Substitutions in a nanobody directed at a (2Fe-2S) ferredoxin domain-containing protein

The target was a (2Fe-2S) ferredoxin domain-containing protein from Archangiaceae, with the sequence: MSDARPVRPPWKSGFVLVCKKCSGNKNLDLRKWLERRLEAEGHDDEVKVLKVSCMDICPKGRVMAVVPPGPEGSPGGCYAVDPLHEREDFYRRVLKLLPEDHPKTH

The starting nanobody, numbered sequentially along its chain, was: QVKLEESGGGLVQAGGSLRLSCAASGSIDSIELIGWFRQAPGKEREFVADIIWSDGSTYYADSVKGRFTIYRDNYKNTVYLQMNSLKPEDTAVYYCNALDSETEGQYWGQGTQVTVSS

Every structure and binding effect described here was predicted by computation, not measured.

The first variant was Tyr59Gly, in CDR2 of the binder, where the tyrosine had hydrogen-bonded to the backbone of target His85 and packed against His85, Arg87 and Glu88. When it was modeled, the complex was stabilized, and this variant became the reference, the best design so far. Glycine only grazed Arg87 and Glu88, but binder Asp50 gained a hydrogen bond to target Trp33. Removing the ring may have let CDR2 settle more favorably.

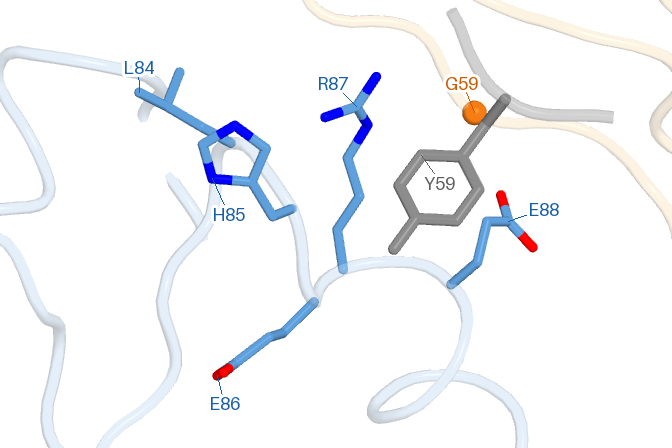
Tyr59Gly beside target His85, Arg87 and Glu88, with the old side chain gray, the new one orange and target residues blue. These views use one predicted model apiece and draw its polar contacts as dashes; the text goes by what most predictions agree on, which may be fewer bonds.

Glu32Trp replaced a CDR1 glutamate that lay against target Leu28. The variant was likely a far poorer binder than the reference. It could not be placed reliably on the target, perhaps because the indole was too bulky for this site.

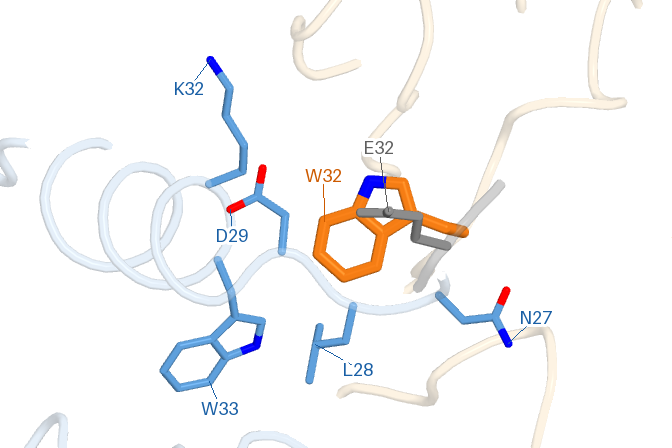
Glu32Trp with target Leu28, Asp29 and Lys32.

Ser57Glu lengthened a CDR2 side chain that rested on target Leu84. The predicted outcome was an essentially unchanged complex, and the reference was kept. The glutamate still met Leu84, packed against and hydrogen-bonded to His85, and formed a backbone hydrogen bond with Arg87. The cost of desolvating a carboxylate may have offset these gains.

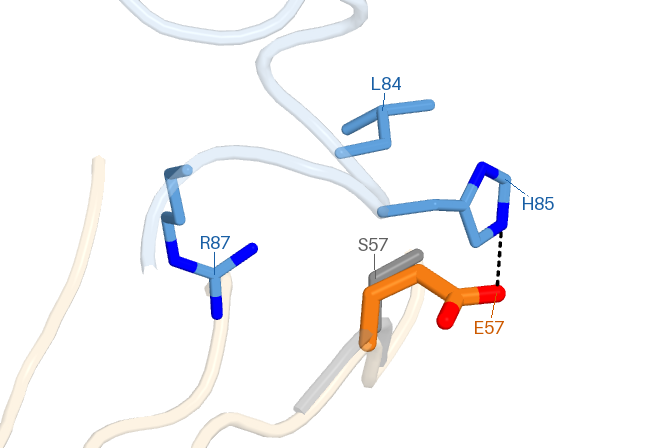
Ser57Glu with target Leu84, His85 and Arg87.

Leu33Glu put an acid in place of the CDR1 leucine that contacted target Leu28 and Trp33. It was predicted to weaken binding greatly. No dependable binding mode emerged, consistent with a charge being poorly accommodated against these hydrophobic side chains.

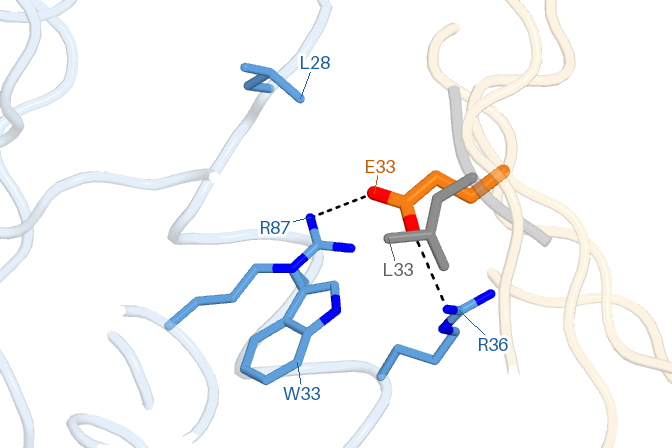
Leu33Glu with target Leu28, Trp33 and Arg36.

Glu32Arg+Ser57Glu altered the binder residues lying against target Leu28 and Leu84, respectively. When the pair was modeled, the complex was severely destabilized, and its geometry was uncertain. Since Ser57Glu alone had been neutral, suspicion fell on the arginine, a long cation introduced near target Lys32, although it was not tested separately.

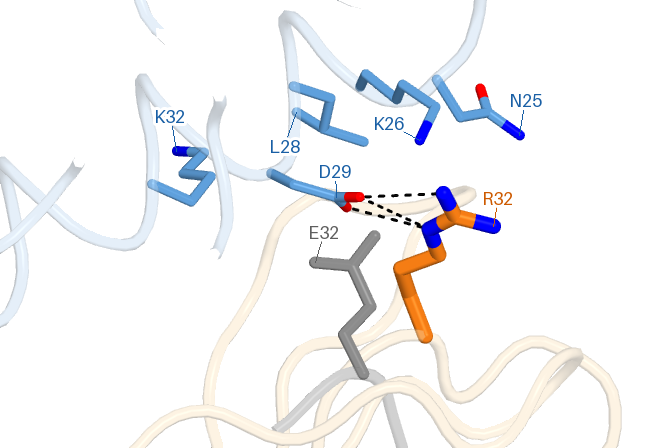
Glu32Arg with target Lys26, Leu28 and Lys32.

Glu104Tyr removed a CDR3 acid that formed a salt bridge with target Arg31 while lying close to the like-charged Glu35. This was likely a much worse binder than the reference, with no well-defined position on the target. The salt bridge, which tyrosine cannot supply, apparently mattered more than the nearby repulsion, though added bulk may also have contributed.

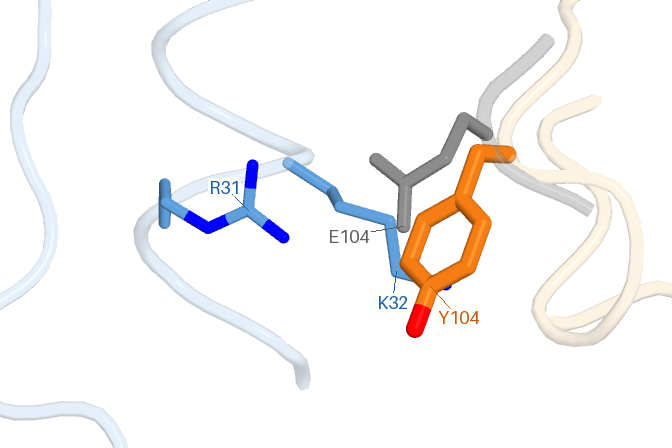
Glu104Tyr with target Arg31 and Lys32.

Ser57Asp placed a short acid at the CDR2 position resting on target Leu84. The computed outcome was a less stable complex. The aspartate formed a salt bridge with target Arg87 and binder Ser54 gained a hydrogen bond to target Asn27, but the packing on Leu84 was lost. Glutamate had kept that packing and been neutral, suggesting that the new ion pair was a poor exchange for it.

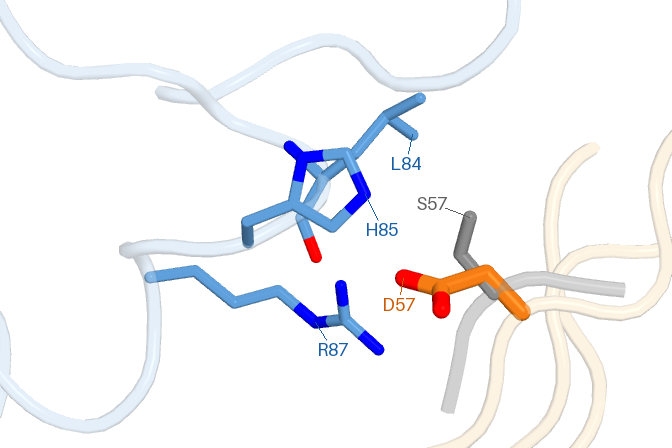
Ser57Asp with target Leu84, His85 and Arg87.

Ile52Glu changed the CDR2 isoleucine that packed against target Leu28, Leu84 and Arg87. Predicted binding was weakened sharply, and no reliable arrangement was found. Even with an arginine nearby, a carboxylate probably could not replace a hydrocarbon between the leucines.

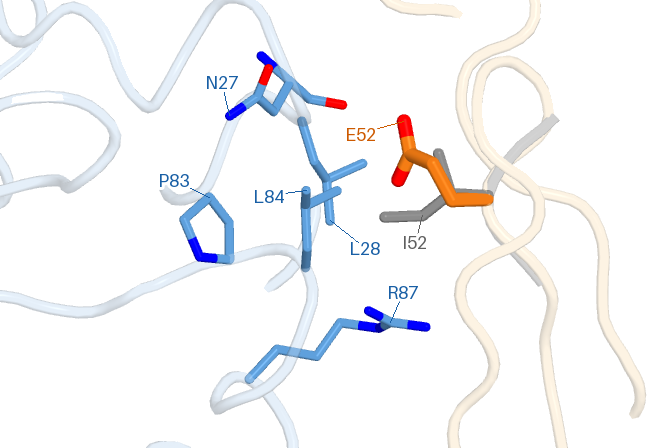
Ile52Glu, laid onto the earlier design's pose, with target Leu28, Leu84 and Arg87.

Ile52Lys brought the opposite charge to the same contact with Leu28, Leu84 and Arg87. When it was modeled, the complex was again greatly destabilized and ill defined. That both charges fared so poorly pointed to a need for nonpolar packing here.

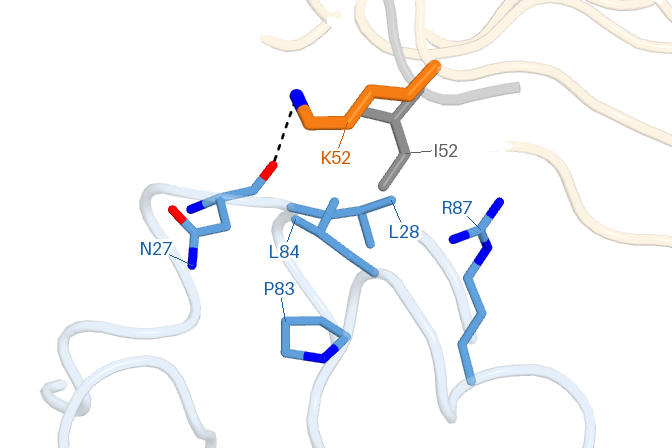
Ile52Lys with target Leu28, Leu84 and Arg87.

Asp50Ala+Asp55Gly removed two CDR2 acids. Asp50 had hydrogen-bonded to target Trp33 and formed salt bridges with Arg36 and Arg87, with the like-charged Glu88 nearby, whereas Asp55 only brushed Leu84. The variant was likely far inferior to the reference and could not be positioned with confidence. Loss of the Asp50 network was the more obvious explanation, but a glycine could also have loosened the loop.

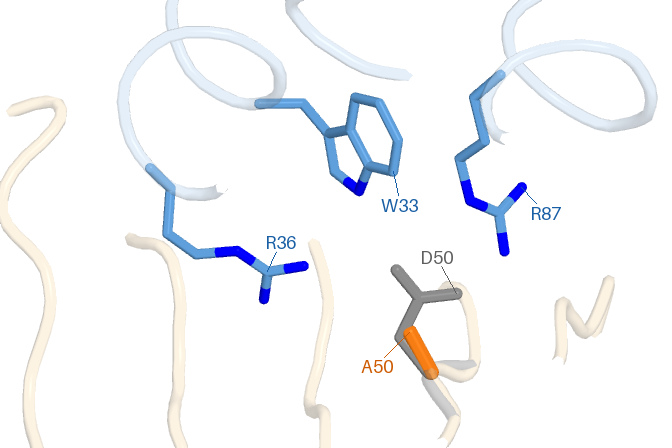
Asp50Ala, laid onto the earlier design's pose, with target Trp33, Arg36 and Arg87.

Asn97Asp, at the base of CDR3, charged a side chain that already packed against and hydrogen-bonded to target Arg36. The predicted outcome was a more stable complex, and the variant became the reference. The aspartate kept the packing and formed a salt bridge with Arg36, although binder Gln106 lost a hydrogen bond to target Glu39. Adding a complementary charge with almost no change in shape probably accounted for the gain.

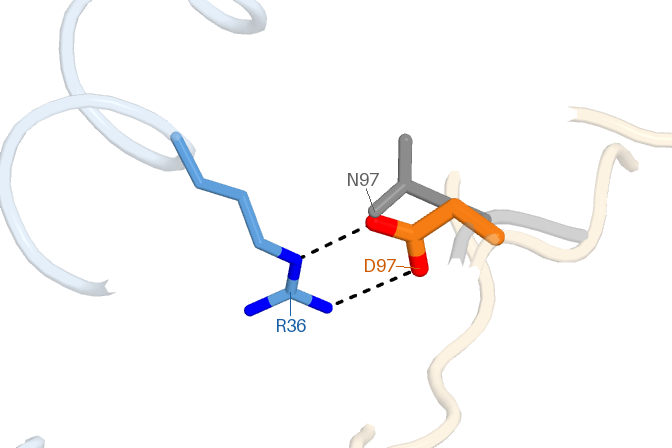
Asn97Asp with target Arg36.

Glu32Tyr+Asp97Trp replaced the CDR1 glutamate, by then only in glancing contact with target Asn25, Leu28, Asp29 and Lys32, and the aspartate paired with Arg36. Together they were predicted to weaken binding greatly. The tyrosine packed against target Leu28 and the tryptophan against Arg36, Arg37 and Ala40. However, the salt bridge was gone, binder Leu33 left Leu28, and binder Phe37 shifted from Arg36 and Arg37 to Glu41. Binder Ser54 and Glu104 gained contacts with target Asn27 and Lys32, respectively, but the rings seemed to have disturbed more than they added; neither could be blamed alone.

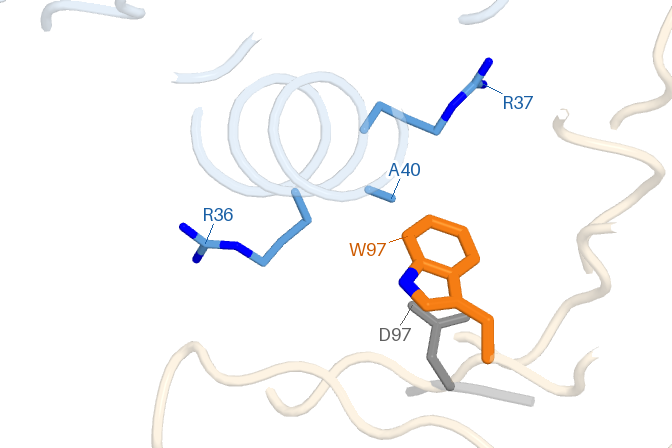
Asp97Trp with target Arg36, Arg37 and Ala40.

Leu33Ile+Ile52Tyr altered two binder residues that both touched target Leu28, with Ile52 also meeting Leu84 and Arg87. When the pair was modeled, the complex was heavily destabilized and had no trustworthy structure. Either the larger ring or the altered branching may have spoiled the fit, suggesting that shape mattered here as well as hydrophobicity.

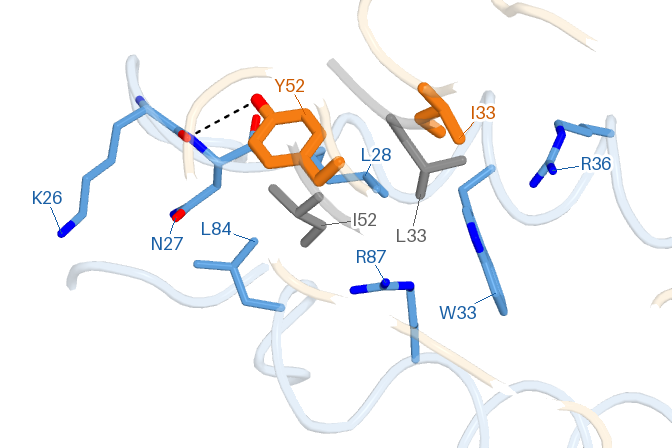
Leu33Ile+Ile52Tyr with target Leu28, Trp33, Leu84 and Arg87.

Asp55Asn+Glu104Trp neutralized the CDR2 aspartate now resting on target Leu84 and the CDR3 glutamate paired with Arg31. The result was likely a far weaker binder than the reference, and its placement was unresolved. The resemblance to Glu104Tyr implicated the lost salt bridge, without clearing Asp55Asn.

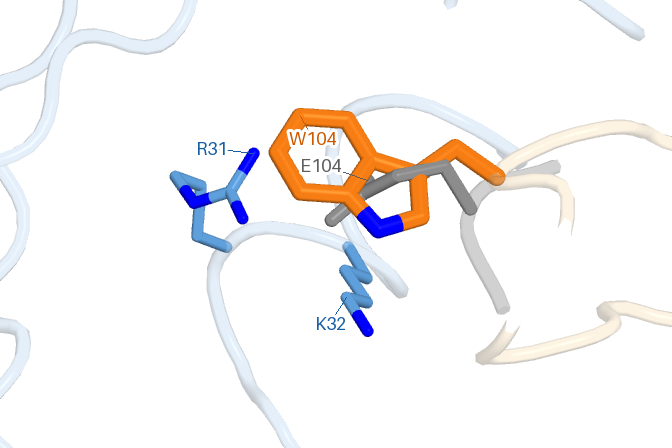
Glu104Trp with target Arg31 and Lys32.

Thr58Ile changed a CDR2 residue that made only marginal contact with target Arg87. The computed outcome was a stabilized complex, and this variant became the reference. The isoleucine touched Arg87 just as lightly, so the contacts did not explain the improvement.

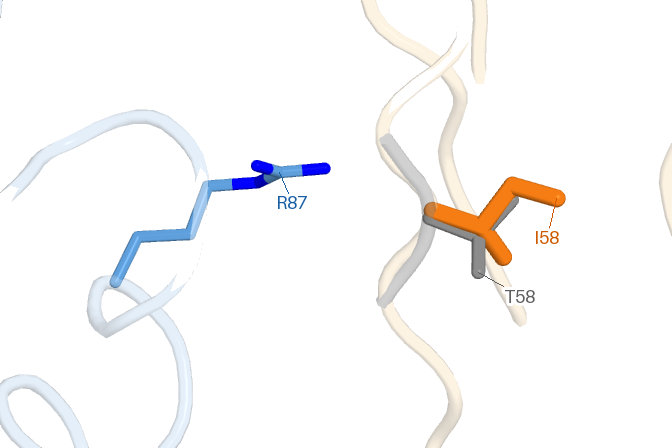
Thr58Ile with target Arg87.

Leu99Gln+Glu104Gly altered CDR3 at the leucine lying across target Lys32, Trp33 and Arg36 and at the acid paired with Arg31. Predicted binding fell steeply, and no credible complex was obtained. A nonpolar contact and a salt bridge were given up together, so their shares could not be separated.

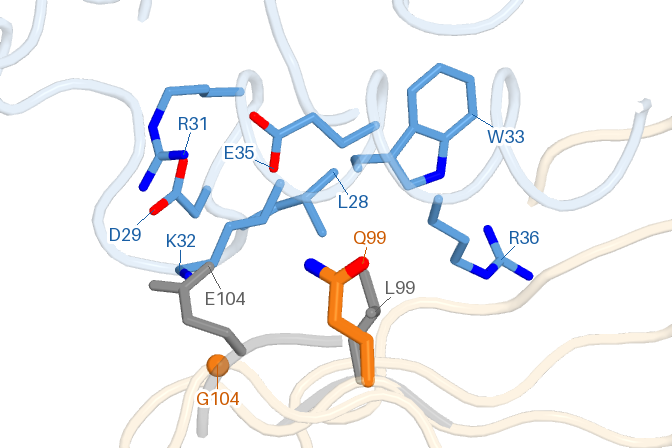
Leu99Gln+Glu104Gly with target Arg31, Lys32, Trp33 and Arg36.

Glu32Val+Asp50Glu shortened the CDR1 residue grazing target Leu28, Asp29 and Lys32, and lengthened the CDR2 acid engaging Trp33, Arg36 and Arg87. When the pair was modeled, the complex was stabilized, and the variant became the reference. The valine only brushed Leu28. Glu50 kept the hydrogen bond and both salt bridges, added packing on Trp33 and was no longer close to target Glu88. Binder Ser57 traded its packing on target Leu84 for a hydrogen bond to that residue's backbone, while binder Leu33 and Phe47 lost contact with target Leu28 and Glu88, respectively. The longer acid plausibly fitted better, but neither substitution was tested alone.

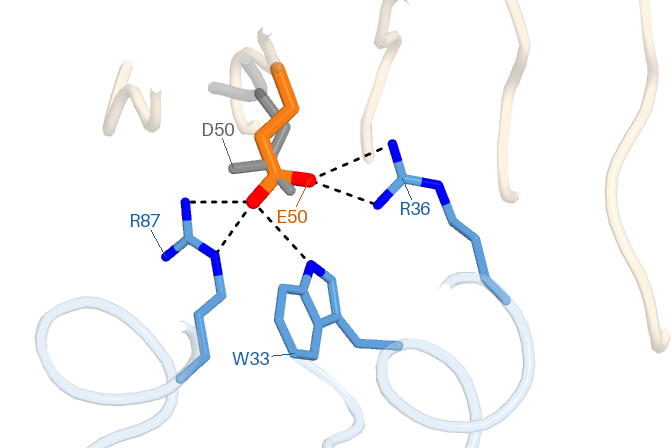
Asp50Glu with target Trp33, Arg36 and Arg87.

The best design overall thus carried Glu32Val+Asp50Glu+Thr58Ile+Tyr59Gly+Asn97Asp. It had a confidently modeled interface and was predicted to bind far better than the starting nanobody.

Its sequence was: QVKLEESGGGLVQAGGSLRLSCAASGSIDSIVLIGWFRQAPGKEREFVAEIIWSDGSIGYADSVKGRFTIYRDNYKNTVYLQMNSLKPEDTAVYYCDALDSETEGQYWGQGTQVTVSS

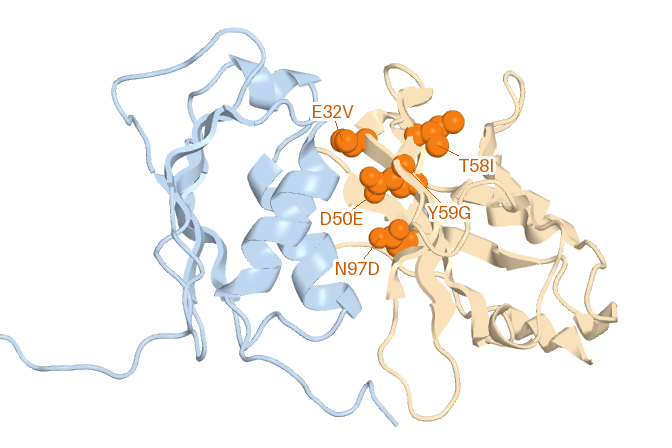
The whole final complex, with the target pale blue, the binder pale orange and side chains differing from the start as orange spheres.

Taken together, the predictions favored a binder that met the target's helical arginines with well-placed acids: Glu50 reaching Arg36 and Arg87 while hydrogen-bonding to Trp33, Asp97 also pairing with Arg36, and Glu104 pairing with Arg31. Every variant that removed one of these charges fared much worse, although most carried a second substitution. They also favored aliphatic residues, with Ile52 against target Leu28 and Leu84, and Leu33 and Leu99 along the helix bearing Arg36. Other contacts in the best design were never varied: binder Phe37, Phe47 and Trp108 around target Arg37 and Ala40, Asp62 paired with target Arg92, and backbone hydrogen bonds between CDR3 and target Lys32.

At the margins, the favored binder residues were valine at 32, isoleucine at 58 and glycine at 59, with serine at 57 keeping contact with target Leu84. The predictions argued against charge at binder positions 33 and 52, aspartate at 57 and aromatic rings at 32 and 104, and less directly against arginine at 32 and rings at 52 and 97. Additional contacts were not enough in themselves; the favored designs reinforced existing charge pairs and left the nonpolar side chains at the center of the interface in place.